# Side-chain swaps in a nanobody against an XRE family regulator

The target is a bacterial XRE family transcriptional regulator.

Target sequence: MNMKVFFRNLIQRCTMTVNDAVAKRIAKLLAEKNMTQYRLEQLSGIQHGHMQWIMSGKSKTVTLSTVMMIAHGFGMTVLEFLNDDSFLYENLDVE

Starting nanobody, numbered sequentially along the chain: EVQLVESGGGLVQAGGSLRLSCVASGIILSRHINAWYRQPPGNERDWVATIIDDVSVYADSVKGRFTVSRDNAKNTLYLQMNSLEPEDTATYYCWDKDRAIWGQGTLVTVSS

Co-folded model of the target and the binder:
Amino acid sequence: MNMKVFFRNLIQRCTMTVNDAVAKRIAKLLAEKNMTQYRLEQLSGIQHGHMQWIMSGKSKTVTLSTVMMIAHGFGMTVLEFLNDDSFLYENLDVE
Amino acid sequence: EVQLVESGGGLVQAGGSLRLSCVASGIILSRHINAWYRQPPGNERDWVATIIDDVSVYADSVKGRFTVSRDNAKNTLYLQMNSLEPEDTATYYCWDKDRAIWGQGTLVTVSS
Repeated sequence: MNMKVFFRNLIQRCTMTVNDAVAKRIAKLLAEKNMTQYRLEQLSGIQHGHMQWIMSGKSKTVTLSTVMMIAHGFGMTVLEFLNDDSFLYENLDVE
Repeated sequence: EVQLVESGGGLVQAGGSLRLSCVASGIILSRHINAWYRQPPGNERDWVATIIDDVSVYADSVKGRFTVSRDNAKNTLYLQMNSLEPEDTATYYCWDKDRAIWGQGTLVTVSS
């Protein structure tokens, strides 16, 4: 067995999905800005059911357009939103 | 046998508090994602709270009243429920994302 493949598989057992990283970033920003999820929904234009699907962890992935809308709702560029250690490749299960 | 077992439900008056526990058997709980859901009588199962690593996320209806936590040493997920309202009446379930399994549920009844 290739050692690189072995370590990758071991690391992926301990990682989160892209959706989970997005949900975590949202939760941090809501707390930091003292903002409700409802207010973010209003500012981003994301439907309540969709936001709840993201925040609950039921989804594995999230589209870039959705991330851009979320960042806009926080008054941020998408680059500023993604500037967090949760999005480092070694922390994510991207498959 | 692998399973999640919820406990701590019961009858409580409005304004009261309960602490629910979810103990995993035969597996180690996910270190990243666990959640609580609830099913009010005659209704669909609703999301309550999720714990992602060291960050907790709550449905707006319970934020400020409920706290989710995880004790990895005890292989246990907790839900502290304060300021309970009759609308919180439901069967509460824990969920482990990695294994996609549910517990059997624990009934919480909040009387006015």

Every structure and binding effect here is a prediction, and nothing has been measured.

## Val57→Ala

The binder's Val57, in CDR2, rests against target Met55. For the Val57→Ala variant, the predicted strength of binding grows. Alanine only grazes target Ala27 and Met55, so the contacts don't explain the gain, though a smaller side chain may ease the fit. This mutant becomes the parent sequence.

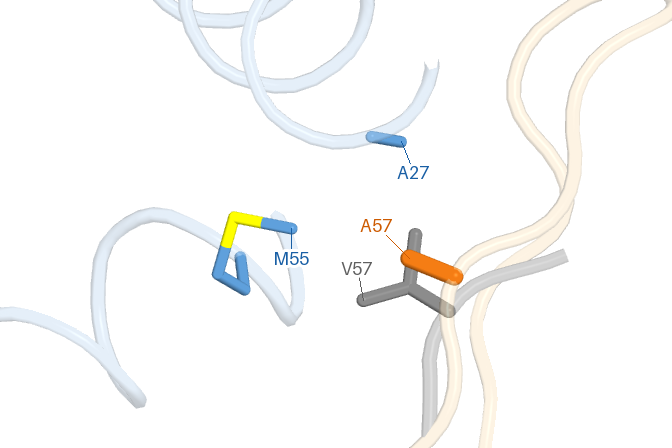
Val57→Ala beside target Ala27 and Met55, with the old side chain gray, the new one orange and target residues blue. In every panel, a dashed line is a polar contact in that particular model; the text counts only contacts that most of the models share.

## Ser30→Tyr

Ser30, in the binder's CDR1, just brushes target Gln12. With Ser30→Tyr, modelled binding holds steady. The ring finds no lasting partner, which probably explains why its bulk adds nothing. Serine stays.

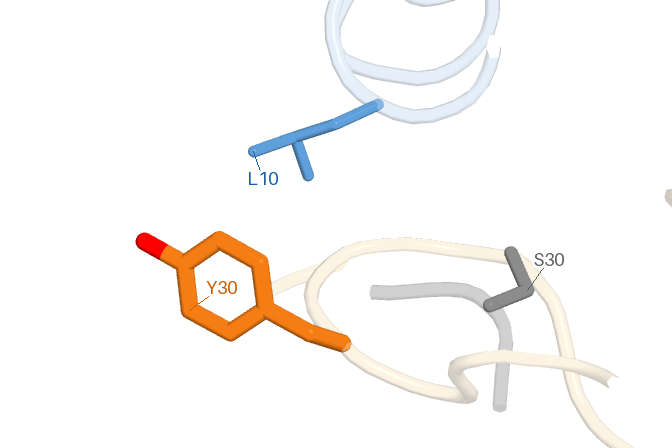
Ser30→Tyr near target Leu10, with the old binder laid onto the new pose.

## Ile28→Leu/Arg31→Tyr/Lys97→Thr

The binder's Ile28 and Arg31, in CDR1, lean on target Gln12. Its Lys97, in CDR3, forms a salt bridge with target Asp20 and hydrogen-bonds to the backbone of target Gly57.

Modelled in complex with the target, this mutant is seemingly a much weaker binder. It has no reliable pose and is dropped. Short, neutral threonine cannot form a salt bridge, making Lys97→Thr a suspect, though three swaps arrive together.

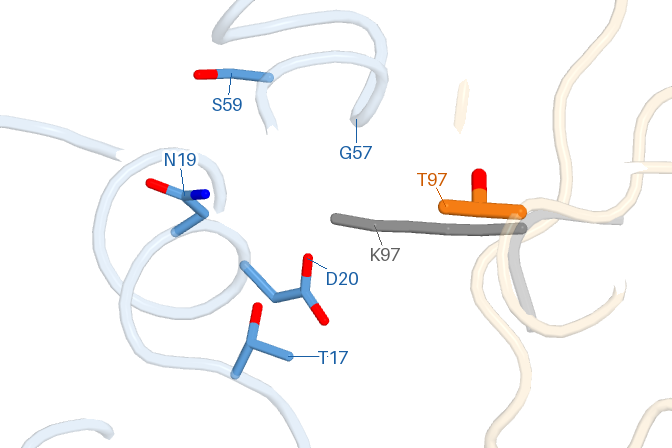
Lys97→Thr near target Asp20, Gly57 and Ser59, with the mutant laid onto the parent's pose.

## Ser56→Arg

The binder's Ser56, in CDR2, lightly touches target Ala27. The predicted outcome for Ser56→Arg, compared with the parent sequence, is a wash. Arginine makes the same faint contact, apparently with no use for its charge. Binder Thr50 gains a hydrogen bond to the backbone of target Met55, to no evident benefit. The swap is not kept.

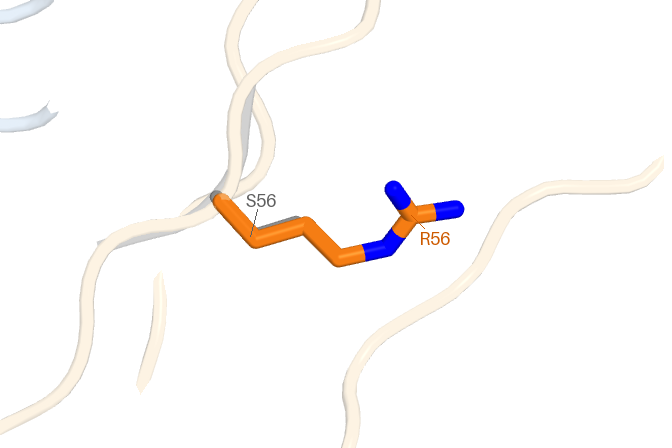
Ser56→Arg, with no target residue close enough to draw.

## Arg31→Ser

Binder Arg31 lies against target Gln12. With Arg31→Ser, the nanobody is expected to bind just as before. Serine makes no stable contact. Binder His32 loses a hydrogen bond to the backbone of target Arg13, while binder Lys97 gains one to that of target Ser59. The contact with Gln12 looks dispensable, but the parent sequence stands.

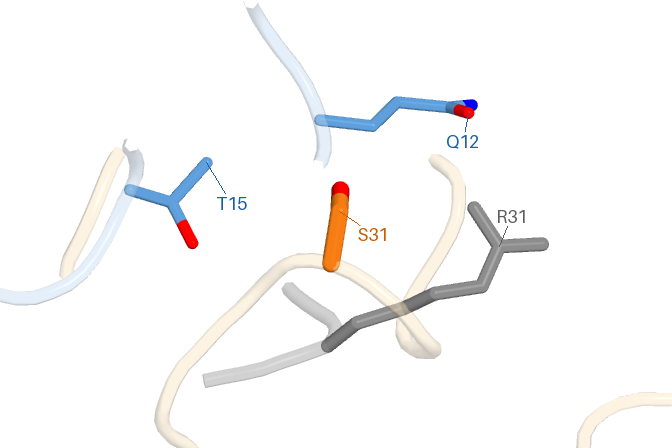
Arg31→Ser near target Gln12 and Thr15.

## Arg31→Tyr

This swap replaces the same arginine beside target Gln12 with an aromatic ring. Per the model, Arg31→Tyr probably does not alter affinity. Tyrosine settles against target Arg13, while binder His32 slips off target Cys14 and Met16. Position 31 seems tolerant in this parent, which points to the other swaps in the earlier triple mutant. Arginine remains.

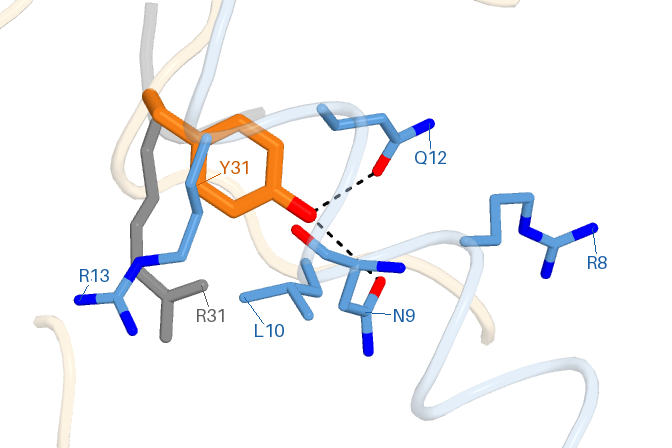
Arg31→Tyr near target Gln12 and Arg13.

## Leu29→Ile/Ile33→Gln/Asp54→Gln

In the binder's CDR1, the backbone of Leu29 hydrogen-bonds to target Gln12, and Ile33 sits against target Asp20 and Gly57. In CDR2, Asp54 pairs with the positive charge of target Lys24.

For this mutant, the predicted strength of binding shrinks sharply, and no dependable pose emerges. Glutamine removes the charge at 54 and puts a longer, polar group at 33. Either could hurt, as could the altered branching at 29. All three are discarded.

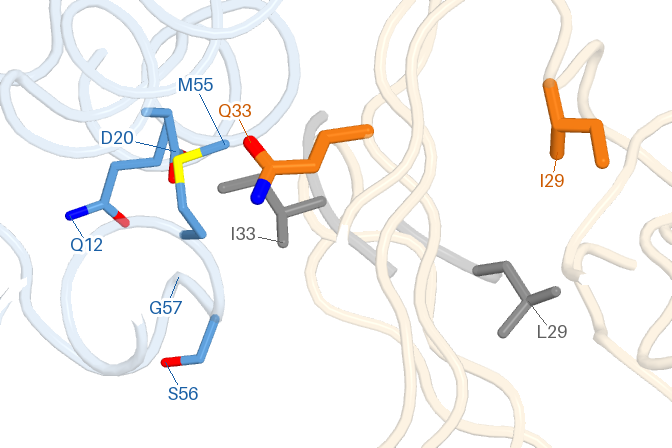
Ile33→Gln and Leu29→Ile near target Gln12, Asp20 and Gly57.

## Thr50→Leu

The binder's Thr50, in CDR2, nestles against target Ser56 and hydrogen-bonds to its backbone. With Thr50→Leu, predicted binding weakens greatly.

Leucine only skims target Met55, Ser56 and Gly57. Binder Tyr37 picks up a hydrogen bond to the backbone of target Ser56, but binder His32 loses its bond to target Thr15, and binder Trp47 leaves target Gln52. Leucine is bulkier and has no hydroxyl, so it likely both forfeits the bond and shifts its neighbours. Threonine stays.

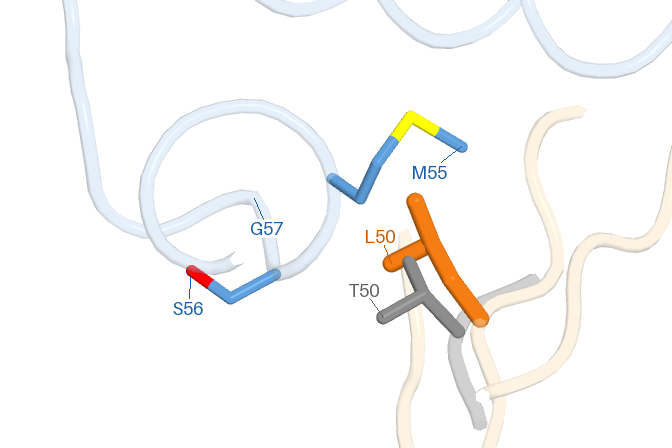
Thr50→Leu beside target Met55, Ser56 and Gly57.

## Ile27→Met/Ile28→Thr/Ser56→Pro

In the binder's CDR1, Ile27 has no regular partner and Ile28 touches target Gln12. Its Ser56, in CDR2, grazes target Ala27. Modelled with the target, this mutant is seemingly a stronger binder.

Neither Met27 nor Thr28 holds a contact, Pro56 still just grazes target Ala27, and binder His32 loses its bond to the backbone of target Arg13. The contacts don't account for the gain. Proline might stiffen CDR2, but no swap is isolated. All three enter the parent sequence.

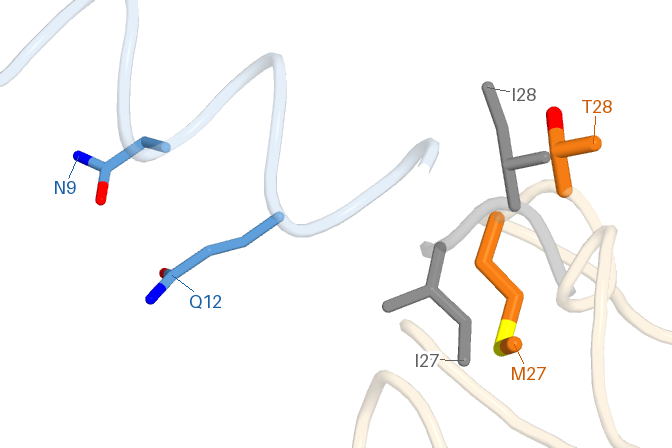
Ile28→Thr and Ile27→Met near target Asn9 and Gln12.

## His32→Phe/Thr50→His/Lys97→Tyr

All three binder residues hydrogen-bond to the target's backbone: His32 (CDR1) at Thr15, Thr50 at Ser56 and Lys97 at Gly57. Lys97 also has its salt bridge to target Asp20.

The predicted outcome against the parent sequence is a heavy loss, with no trustworthy pose. Rings at all three sites plausibly disrupt these closely fitted polar contacts, although the blame cannot be divided. The mutant is set aside.

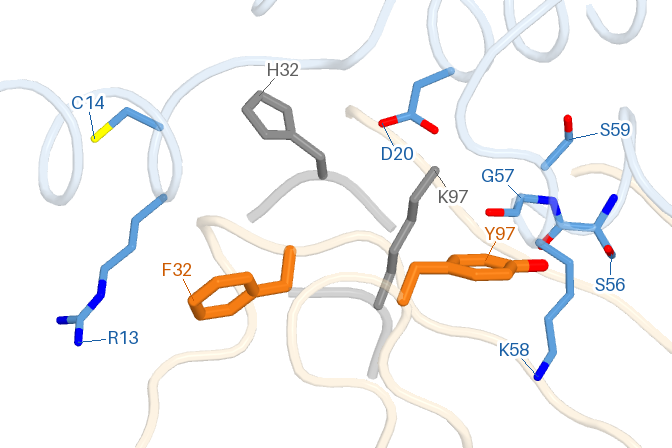
Lys97→Tyr and His32→Phe near target Cys14, Asp20 and Gly57, with the mutant laid onto the parent's pose.

## Asp98→Gly

The binder's Asp98, in CDR3, makes no consistent contact with the target. With Asp98→Gly, the binder may well bind less avidly, according to the model. Glycine makes no contact either, so the interface offers no explanation, though a more flexible loop could cost more to hold in place. The parent sequence is unchanged.

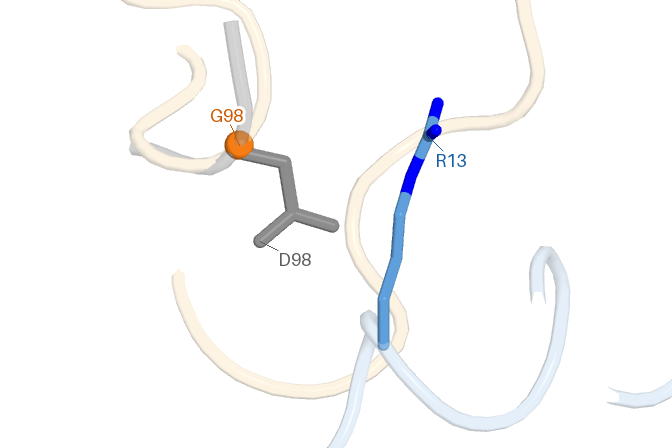
Asp98→Gly near target Arg13.

## His32→Glu/Ile33→Ala/Asp98→Gly

Binder His32 lies on target Thr15 and Met16, hydrogen-bonding to the backbone of Thr15. Binder Ile33 presses on target Asp20, while Asp98 has no steady partner. Per the model, this trio probably boosts affinity.

The backbone of binder Ala33 now hydrogen-bonds to target Asp20, and binder Arg31 meets target Thr15 and bonds to the backbone of Cys14. Binder Gly98 brushes target Gln12. There are apparent costs: binder Glu32 sits near the like charges of target Asp20 and Asp93, Arg31 nears target Lys24, and binder Ile52 leaves target Ala23.

A smaller residue at 33 may let CDR1 settle closer. Since Asp98→Gly alone was predicted to hurt, the gain probably involves the CDR1 swaps. All three join the parent sequence.

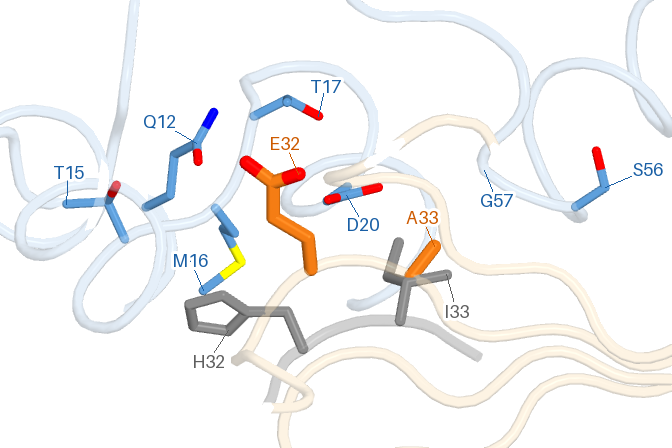
His32→Glu and Ile33→Ala near target Thr15, Met16 and Asp20.

## Asp54→Tyr/Val55→Leu/Tyr58→Trp

In the binder's CDR2, Asp54 by now has no stable contact, Val55 rests on target Lys24 and Lys28, and Tyr58 skims target Gln37. For this mutant, the computed strength of binding shrinks steeply.

Tyr54 lands on target Lys24, Leu55 adds target Ala27, and Trp58 still only skims Gln37. Binder Ile52, however, loses target Lys24. The larger side chains may crowd this helix, and removing an acid near its lysines could also cost attraction. None is kept.

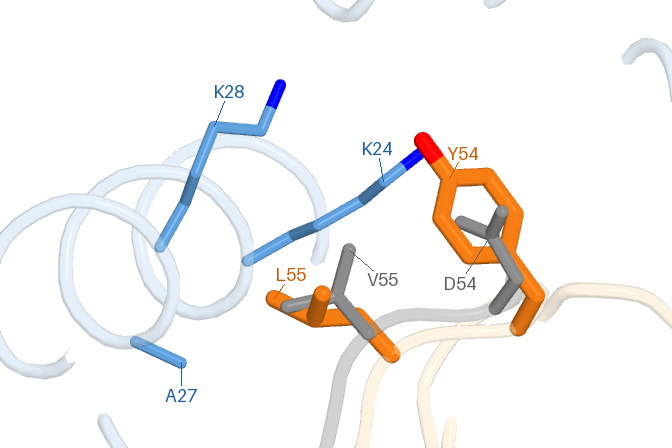
Val55→Leu and Asp54→Tyr beside target Lys24, Ala27 and Lys28.

## Glu32→Thr/Ile52→Met/Trp95→Phe

Binder Glu32 lies near target Asp20 and Asp93. Binder Ile52 (CDR2) contacts target Asp20 and Lys24, and Trp95 (CDR3) covers target Gly57 and Lys58. With these swaps, predicted binding weakens drastically.

No convincing pose is found. Any relief from removing the acid may be outweighed by a smaller ring at 95 or a floppier side chain at 52. The parent sequence stays.

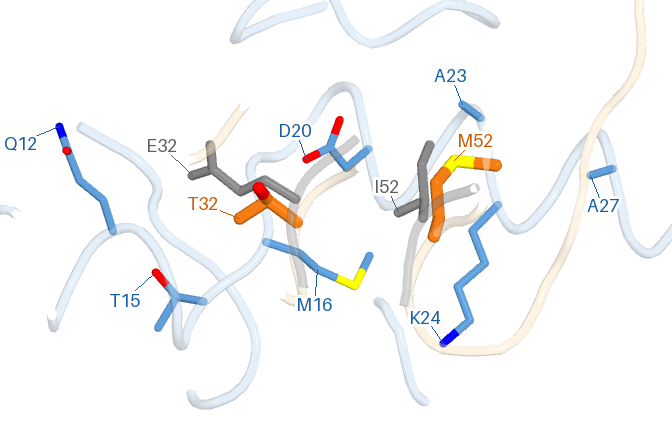
Glu32→Thr and Ile52→Met near target Met16, Asp20 and Lys24.

## Glu32→Ile/Val55→Tyr/Trp95→Ser

Here the binder's Glu32, close to the target's acids, changes along with Val55, on target Lys24 and Lys28, and Trp95, on target Gly57 and Lys58. The modelled mutant is seemingly a far weaker binder, and it is dropped.

Its pose is again uncertain. Serine gives up the broad tryptophan surface and tyrosine may be too large at 55, but neither effect can be separated from the swap at 32.

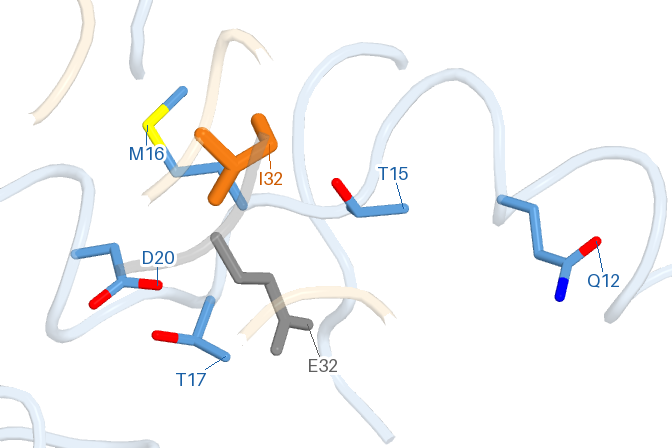
Glu32→Ile near target Thr15, Met16 and Asp20.

## Glu32→Asp/Asp53→Gly/Asp54→Glu

Binder Glu32 neighbours target Asp20 and Asp93. In CDR2, binder Asp53 forms a salt bridge with target Lys24, while Asp54 has no lasting partner. The predicted outcome against the parent sequence is a large loss.

Asp32 touches target Met16 but remains near Asp20, and neither Gly53 nor Glu54 holds a contact. Binder Ile52 regains target Ala23, while binder Arg31 moves away from target Cys14, Thr15 and Lys24. The lost salt bridge and a shifted CDR1 are both plausible causes. The swaps are not kept.

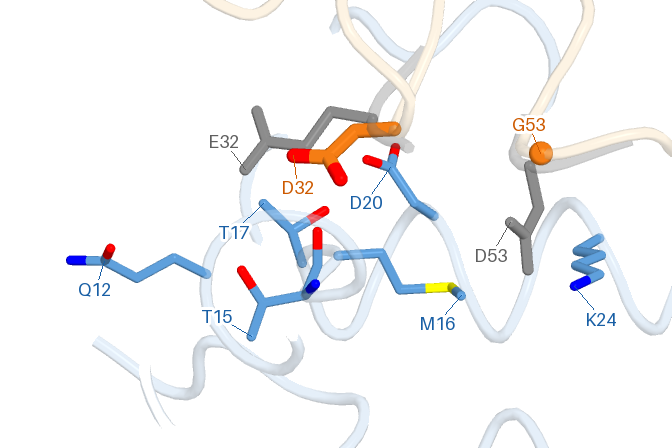
Glu32→Asp and Asp53→Gly near target Met16, Asp20 and Lys24.

## The best design and what this target wants

The best design carries Ile27→Met/Ile28→Thr/His32→Glu/Ile33→Ala/Ser56→Pro/Val57→Ala/Asp98→Gly. It is predicted to bind far better than the starting nanobody, with a confidently modelled interface.

Final sequence: EVQLVESGGGLVQAGGSLRLSCVASGMTLSREANAWYRQPPGNERDWVATIIDDVPAYADSVKGRFTVSRDNAKNTLYLQMNSLEPEDTATYYCWDKGRAIWGQGTLVTVSS

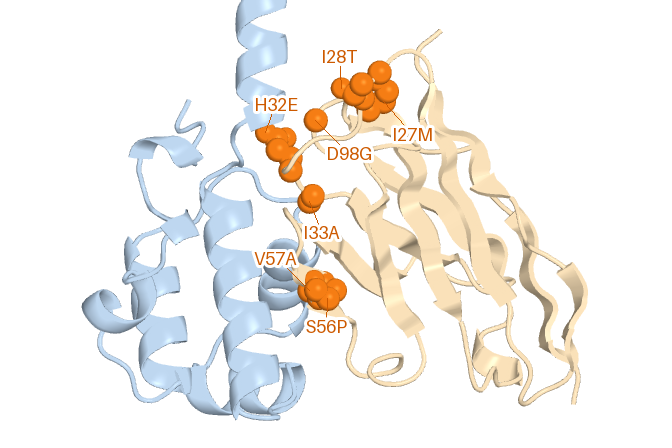
The final complex, with the target pale blue, the binder pale orange and side chains that differ from the start as orange spheres.

The predictions favor a small hydrogen-bonding residue at binder position 50, where threonine meets the backbone of target Ser56. They also favor keeping complementary charges, with binder Lys97 facing target Asp20 and binder Asp53 facing target Lys24, though both were changed only alongside other residues.

Binder aromatics supply broad surfaces in the final model. Tyr37, Trp95 and Trp102 surround target Lys58, and Trp47 covers target Gln52, Met55 and Ser56. Binder Asp60 bonds to the backbone of target Gln37 and Tyr38. Of these binder residues, only Trp95 was varied, and never alone.

Against the target helix carrying Asp20 through Lys28, compact side chains appear to suit the binder: Ile52, Val55, Ala57 and, within its combination, Ala33. In the final CDR1, Thr28 hydrogen-bonds to target Arg13, and Arg31 to target Cys14 and Asn91. Binder Glu32 looks electrostatically awkward, yet no combination replacing it was predicted to help.

The predictions argue against a bulky hydrophobe at binder position 50 and, less directly, against enlarging Val55, shrinking Trp95 or giving up either salt bridge.